# Point mutations in a nanobody against a HIT domain-containing protein

The target is a HIT domain-containing protein, with this sequence: MENCIFCKIIKGELPSAKIYEDEETLAFLDIQPVQLGHALVIPKKHSDNFSQSLSEVINPLLHVCQKVGEAVKKGVAADGYNVSMNNGEAAGQIVHHLHFHVIPRYFNDGLKPWPHKKYKEGEIASVAAKITREL

The starting nanobody, numbered sequentially rather than by an antibody scheme: QVQLQESGGGLVQAGGSLRLSCAASGSVTSGDVMGWYRQAPGKQREFVAISAIAYTLYAGSVKGRFTISRDNAKNTVYLQMNSLEPEDTAVYYCNVFNYTSIYWGQGTQVTVSA

Co-folded model of the target and the binder:
Amino acid sequence: MENCIFCKIIKGELPSAKIYEDEETLAFLDIQPVQLGHALVIPKKHSDNFSQSLSEVINPLLHVCQKVGEAVKKGVAADGYNVSMNNGEAAGQIVHHLHFHVIPRYFNDGLKPWPHKKYKEGEIASVAAKITREL
Amino acid sequence: QVQLQESGGGLVQAGGSLRLSCAASGSVTSGDVMGWYRQAPGKQREFVAISAIAYTLYAGSVKGRFTISRDNAKNTVYLQMNSLEPEDTAVYYCNVFNYTSIYWGQGTQVTVSA
Repeated sequence: MENCIFCKIIKGELPSAKIYEDEETLAFLDIQPVQLGHALVIPKKHSDNFSQSLSEVINPLLHVCQKVGEAVKKGVAADGYNVSMNNGEAAGQIVHHLHFHVIPRYFNDGLKPWPHKKYKEGEIASVAAKITREL
Repeated sequence: QVQLQESGGGLVQAGGSLRLSCAASGSVTSGDVMGWYRQAPGKQREFVAISAIAYTLYAGSVKGRFTISRDNAKNTVYLQMNSLEPEDTAVYYCNVFNYTSIYWGQGTQVTVSA
């Protein structure tokens, strides 16, 4: 895609701090990291988001996320890492090229978990049924 | 919308130095990536150096000879080019990009004579 920043990085038209590359996948450091070592794992074949991605695009990414996650953990001496993906604007997706975040984590690093909610009586079964119908 | 104005190009003998400047105006923030690229005659435009909020990067061919610096208060990026070689002859372009937008300057000619 001519207007996609990640496609331009893949083509070498824009630089990046690359950490992994094969024929299908590129990983590089985020320019505005949440933690030092925050990496992005992207398919070289352009896909706008997770919902519209084909299985042959998605499947190789998971293996690379594992490799990159372990390398990031060791390389920055992290205690763990998140692998996450934002699908759609409401979830915080800004770049419309499928990408996974690998974020190194440390005990007491100050990053806060999502707040929790509770179901009302009978609500959990109703919600489960609604979701199951869409599968 | 960002406008870029480059200056500092010219003719210099091999081994000499030049300093390029690029002033950005419009909606530029410190989070935007500013940098320099170059295009020699008959070649593709290539990366030279970038300044991002978290790091800087240099092309291998210029590392140790060129230094990028940035004045965020002026939205200006500089390229100090030392130990210039004839192979550094090119049009040098300023660039600003972020997650959604890319802007290019008009370019400034740098010519290094033997």

Every structure here is computed, and every gain, loss or tie is an estimate rather than a measurement.

## Round 1: p.Tyr99Leu

The starting nanobody is the first baseline. Its Tyr99, in CDR3, hydrogen bonds to target Asp30 and packs against target Ile31 and Val95. With leucine in that position, the design underperforms in silico, and the mutation is dropped.

The variant has no reliable predicted pose, so there are no new contacts to read. Leucine is hydrophobic, but it is shorter than tyrosine and its side chain cannot hydrogen bond. Losing the link to Asp30, the ring's broad surface, or both probably accounts for the drop.

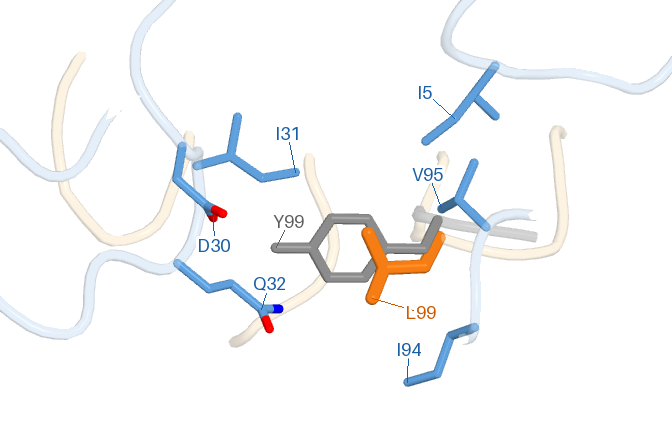
Close-up of p.Tyr99Leu near target Asp30, Ile31 and Val95, with the old side chain in gray, the new one in orange and target residues in blue. Dashes in these pictures mark polar contacts in a single prediction; the text follows the consensus of the predictions, so the two can differ.

## Round 2: p.Asn95Ser

Binder Asn95 sits at the beginning of CDR3 and only grazes target Leu14. The serine variant underperforms the baseline by a wide margin in silico.

It cannot be placed on the target with confidence, and so faint a contact does not explain so large a loss. One possibility is that the asparagine amide supports the shape of CDR3 in a way the shorter serine cannot.

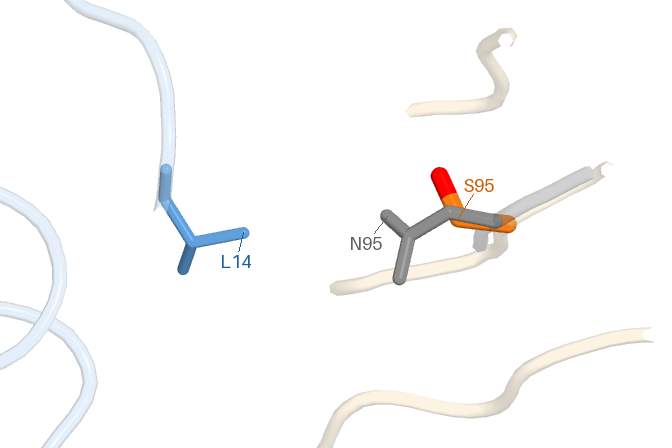
The p.Asn95Ser mutation beside target Leu14.

## Round 3: p.Ile50Leu

Ile50, in the binder's CDR2, rests against target Pro15, as do framework residues Tyr37 and Phe47. Swapping it for its isomer gives a design that underperforms in silico, so isoleucine stays.

The binding mode becomes uncertain. The two side chains have the same size and similar hydrophobicity, but isoleucine branches at the beta carbon and leucine one carbon further out. That suggests the fit around the proline ring depends on shape.

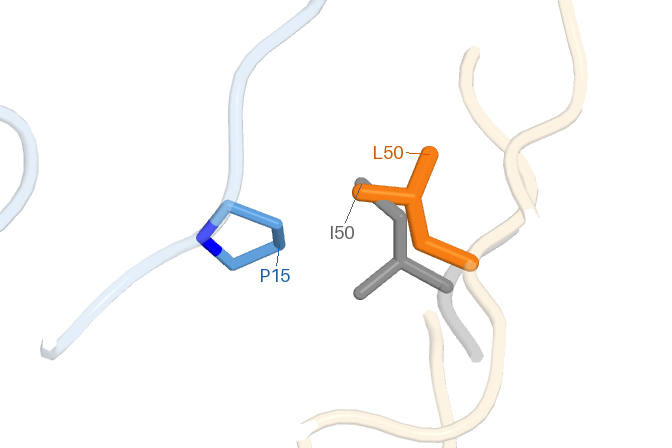
Binder position 50 and target Pro15, shown for p.Ile50Leu.

## Round 4: p.Tyr99His

This mutation puts a smaller, more polar ring in place of binder Tyr99, which bonds to target Asp30 and lies against Ile31 and Val95. In silico, the result heavily underperforms the baseline.

No dependable pose emerges. Histidine can donate a hydrogen bond, but it may not reach Asp30 from here, and it offers less hydrophobic surface to Ile31 and Val95. Aromaticity alone does not seem to be enough.

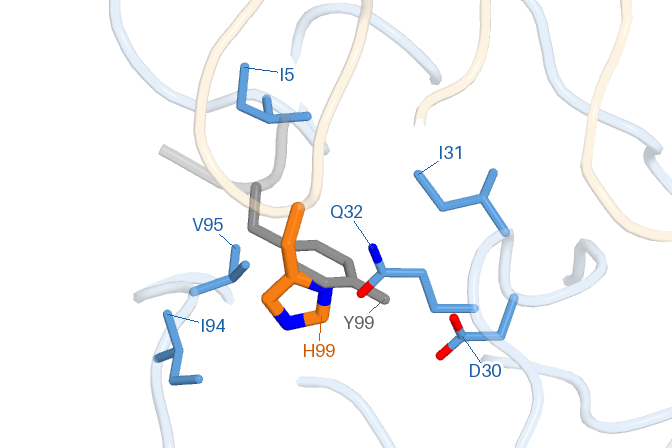
The p.Tyr99His substitution, with target Asp30, Ile31 and Val95 among the surrounding residues.

## Round 5: p.Gly31Tyr

Gly31, in the binder's CDR1, has no side chain and meets target Gln32 through a backbone hydrogen bond. The tyrosine variant outperforms the starting design in silico and becomes the baseline.

Tyr31 packs against Gln32, and the backbone bond is no longer seen. An aromatic ring can lie along a glutamine side chain and cover surface that glycine leaves open, which likely outweighs the lost bond. Nearby contacts shift a little too: binder Tyr99 now also touches Gln32, while binder Tyr55 keeps Ile31 but loses Ala17.

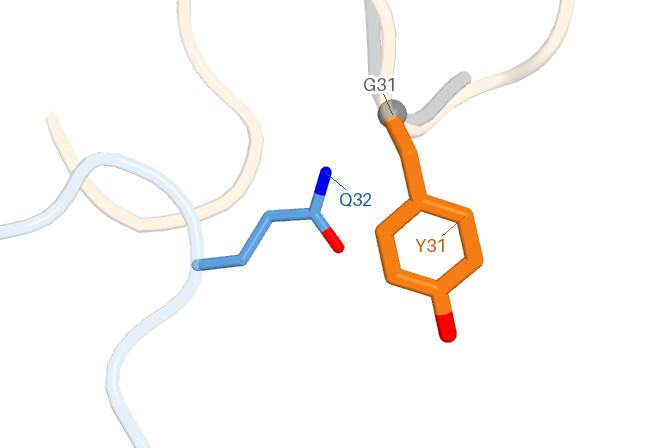
A view of p.Gly31Tyr next to target Gln32.

## Round 6: p.Asn95Arg

Here binder Asn95, with its marginal touch on target Leu14, is exchanged for a long, positively charged residue. The variant badly underperforms the Tyr31 baseline in silico and is discarded.

Its position on the target is not confidently predicted. Since both a smaller and a larger replacement fare poorly, the simplest inference is that asparagine's particular size and hydrogen bonding matter within the nanobody. The target contacts alone cannot confirm that.

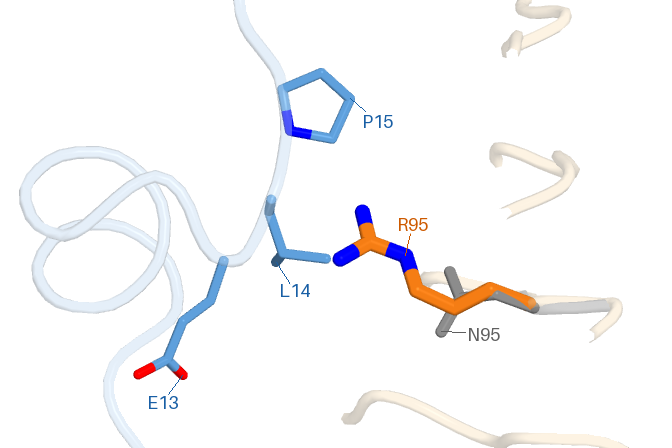
The p.Asn95Arg variant laid onto the earlier design's pose, near target Glu13, Leu14 and Pro15.

## Round 7: p.Tyr55Phe

Binder Tyr55, in CDR2, packs against target Ile31, and this mutation removes only its hydroxyl. The two designs come out about level in silico, and the baseline keeps its tyrosine.

Phe55 makes the same contact with Ile31. The hydroxyl therefore appears to add little, as you might expect where the partner is a purely hydrocarbon side chain.

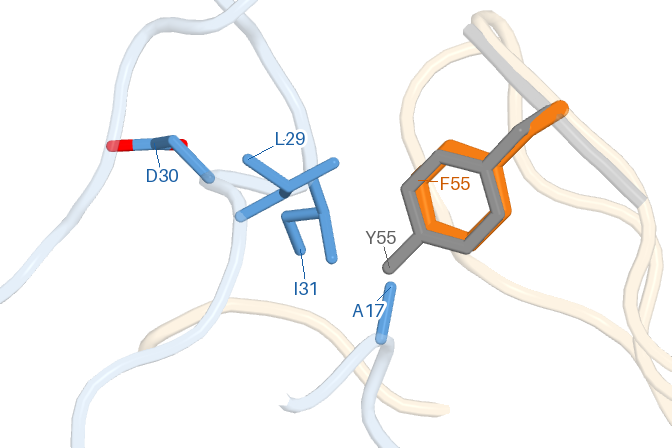
Close-up of p.Tyr55Phe with target Ala17, Leu29, Asp30 and Ile31.

## Round 8: p.Tyr99Asn

In the current baseline, binder Tyr99 hydrogen bonds to target Asp30 and packs against Ile31, Gln32 and Val95. Replacing it with asparagine makes the design underperform severely in silico.

The prediction does not settle on a trustworthy complex. Asparagine has a hydrogen bond donor, but on a short, polar side chain. It probably neither spans the distance to Asp30 nor covers the hydrophobic residues nearby.

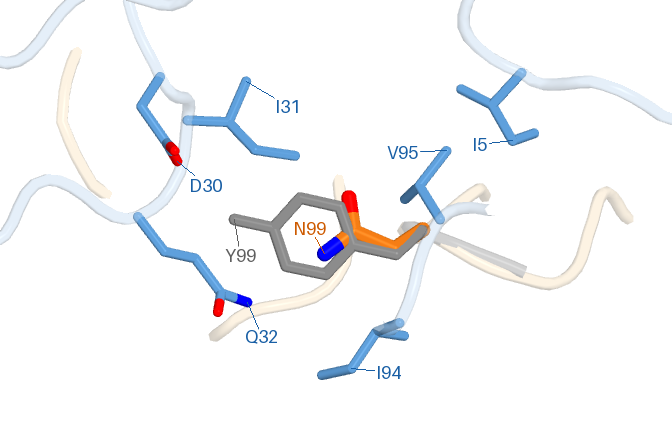
Target Asp30, Ile31, Gln32 and Val95 around the site of p.Tyr99Asn.

## Round 9: p.Tyr99Val

Valine puts a compact, nonpolar group at binder position 99, where tyrosine bonds to target Asp30 and touches Ile31, Gln32 and Val95. This design also underperforms by a long way in silico.

Again the pose is too uncertain to interpret. Like leucine, valine has nothing on its side chain to offer Asp30, and it fills even less space. Hydrophobicity without reach or a polar tip appears insufficient.

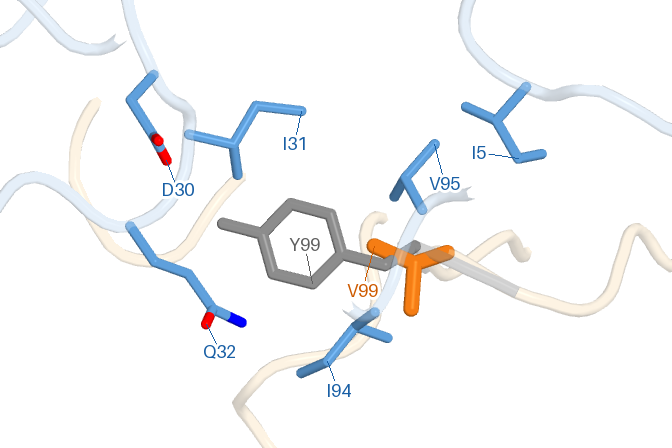
The p.Tyr99Val mutation facing target Asp30, Ile31, Gln32 and Val95.

## Round 10: p.Tyr55Ser

This mutation keeps a hydroxyl at binder position 55 but removes the ring that lies against target Ile31. The outcome in silico is a design that greatly underperforms the baseline.

The serine variant lacks a credible docked pose. Read it alongside round 7: losing the hydroxyl is tolerated, while losing the ring is costly. Together they point to bulky, nonpolar packing on Ile31 as this residue's main contribution.

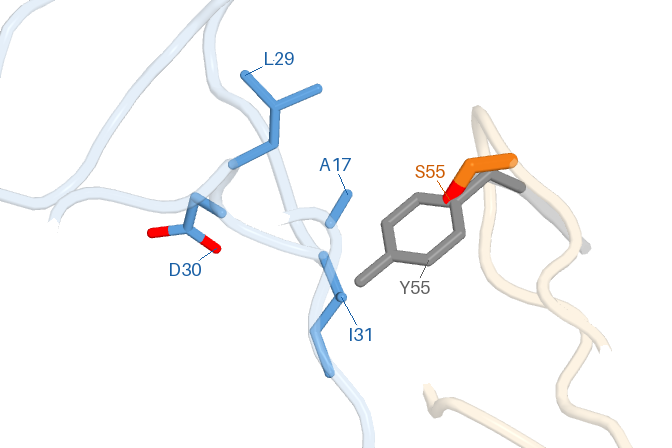
Binder position 55 in p.Tyr55Ser, drawn with target Ala17, Leu29, Asp30 and Ile31.

## Round 11: p.Tyr99His

The mutation from round 4 is now made on the Tyr31 baseline, where binder Tyr99 touches target Gln32 in addition to Asp30, Ile31 and Val95. Once more, histidine sharply underperforms tyrosine in silico.

There is still no convincing pose, so the added packing in CDR1 does not compensate. All the replacements tried at position 99 fit the idea that it needs a large ring and a far-reaching donor together. None of them separates those two roles cleanly.

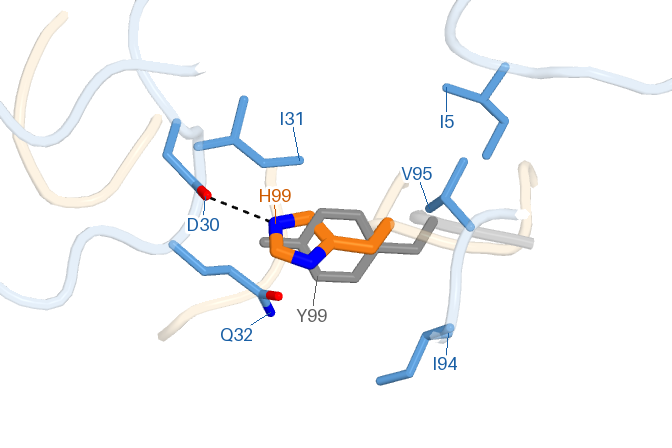
The p.Tyr99His mutation in the Tyr31 design, near target Asp30, Ile31, Gln32 and Val95.

## Round 12: p.Ile102Phe

Binder Ile102, in CDR3, packs against Ile5 and Lys8 on a target helix. With phenylalanine there, the design underperforms markedly in silico, and the mutation is not kept.

The modelled complex is too doubtful to show where the ring goes. A branched aliphatic group suits Ile5 and the hydrocarbon stretch of Lys8, whereas a larger, rigid ring may crowd the helix or displace CDR3.

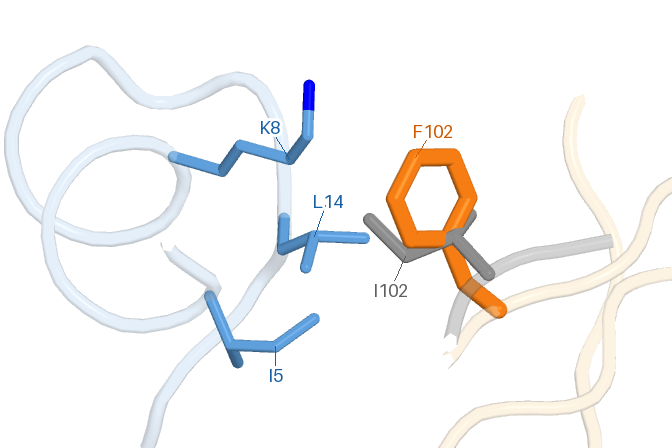
A view of p.Ile102Phe alongside target Ile5, Lys8 and Leu14.

## Round 13: p.Ala52Ser

Ala52 lies in the binder's CDR2 and makes no consistent contact with the target. Adding a hydroxyl yields a design that outperforms the baseline in silico, so Ser52 is carried forward with Tyr31.

The serine has no consistent target contact either, leaving the gain unexplained by the interface. It might steady the loop that presents binder Ala54 and Tyr55 to the target, but that is conjecture.

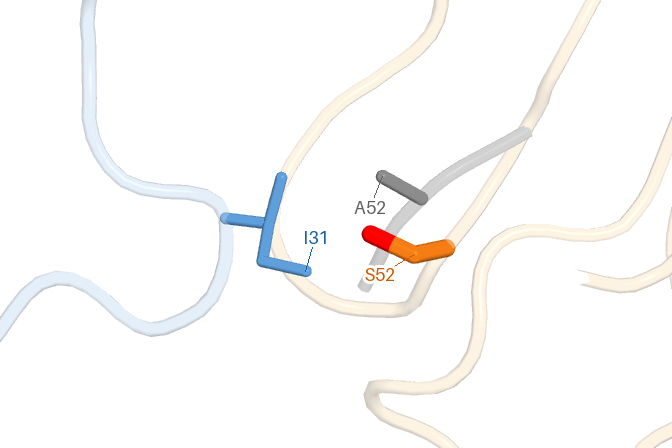
The site of p.Ala52Ser, with target Ile31 drawn.

## Round 14: p.Asn98Phe

Binder Asn98 sits in CDR3 between Phe97 and Tyr99, and just brushes target Ile5 and Ile31. Against the baseline carrying Tyr31 and Ser52, the phenylalanine variant underperforms drastically in silico.

No firm pose is predicted. Nearby isoleucines do not guarantee room for a hydrophobic ring, and phenylalanine may simply clash. Alternatively, asparagine may help form the turn that positions Tyr99.

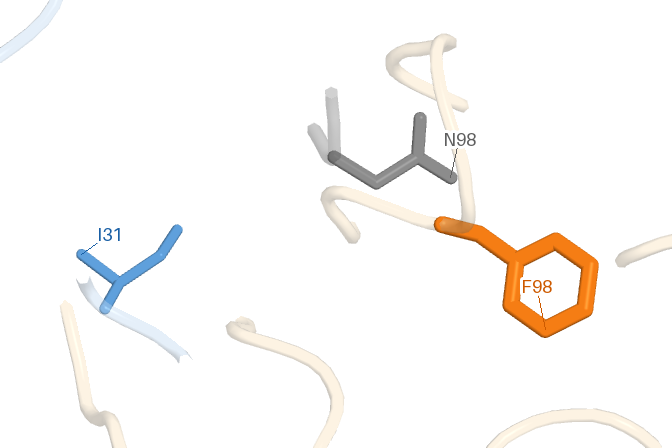
The p.Asn98Phe substitution near target Ile31.

## Round 15: p.Leu57Met

Leu57, in the binder's CDR2, packs against target Ser16 in the current baseline. Methionine outperforms it in silico, and this variant becomes the new baseline.

Met57 lies against both Ser16 and Ala17, recovering an Ala17 contact that leucine makes in the starting design. Its longer, unbranched and flexible side chain probably follows this stretch of small loop residues more easily.

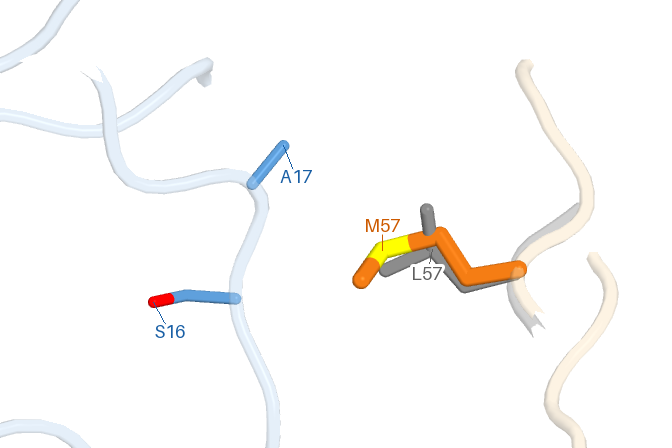
Close-up of p.Leu57Met with target Ser16 and Ala17.

## What the predictions favor

The best design carries p.Gly31Tyr, p.Ala52Ser and p.Leu57Met. It outperforms the starting nanobody by a large margin in silico, and its interface is predicted with confidence.

Its sequence is: QVQLQESGGGLVQAGGSLRLSCAASGSVTSYDVMGWYRQAPGKQREFVAISSIAYTMYAGSVKGRFTISRDNAKNTVYLQMNSLEPEDTAVYYCNVFNYTSIYWGQGTQVTVSA

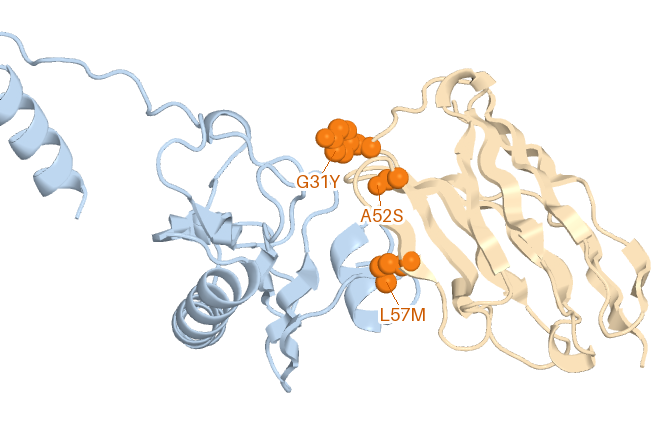
The whole final complex, with the target in pale blue, the binder in pale orange and the side chains that differ from the start as orange spheres.

The modelled interface is mostly nonpolar packing on target loops. On the stretch from target Asp30 to Pro33, the predictions favor aromatic binder residues: tyrosine at 99 to bond with Asp30 and cover Ile31, Gln32 and Val95, tyrosine at 31 against Gln32, and tyrosine or phenylalanine at 55 against Ile31. Binder Val33 and Ala54, neither of them varied, add contacts with Ile31 and Pro33 respectively.

Elsewhere, shape seems to matter more than bulk. The predictions prefer binder Ile50 on target Pro15, flexible Met57 along Ser16 and Ala17, and Ile102 against Ile5, Lys8 and Leu14. The untested binder residues Tyr37 and Phe47 also pack on Pro15, and Phe97 on Leu14. Serine is favored over alanine at binder position 52, despite making no steady contact.

On the binder, the predictions argue against smaller side chains at 99, removing the ring at 55, leucine at 50, and phenylalanine at 98 or 102. They also favor keeping Asn95 and Asn98, which hardly touch the target yet tolerate none of the replacements tried.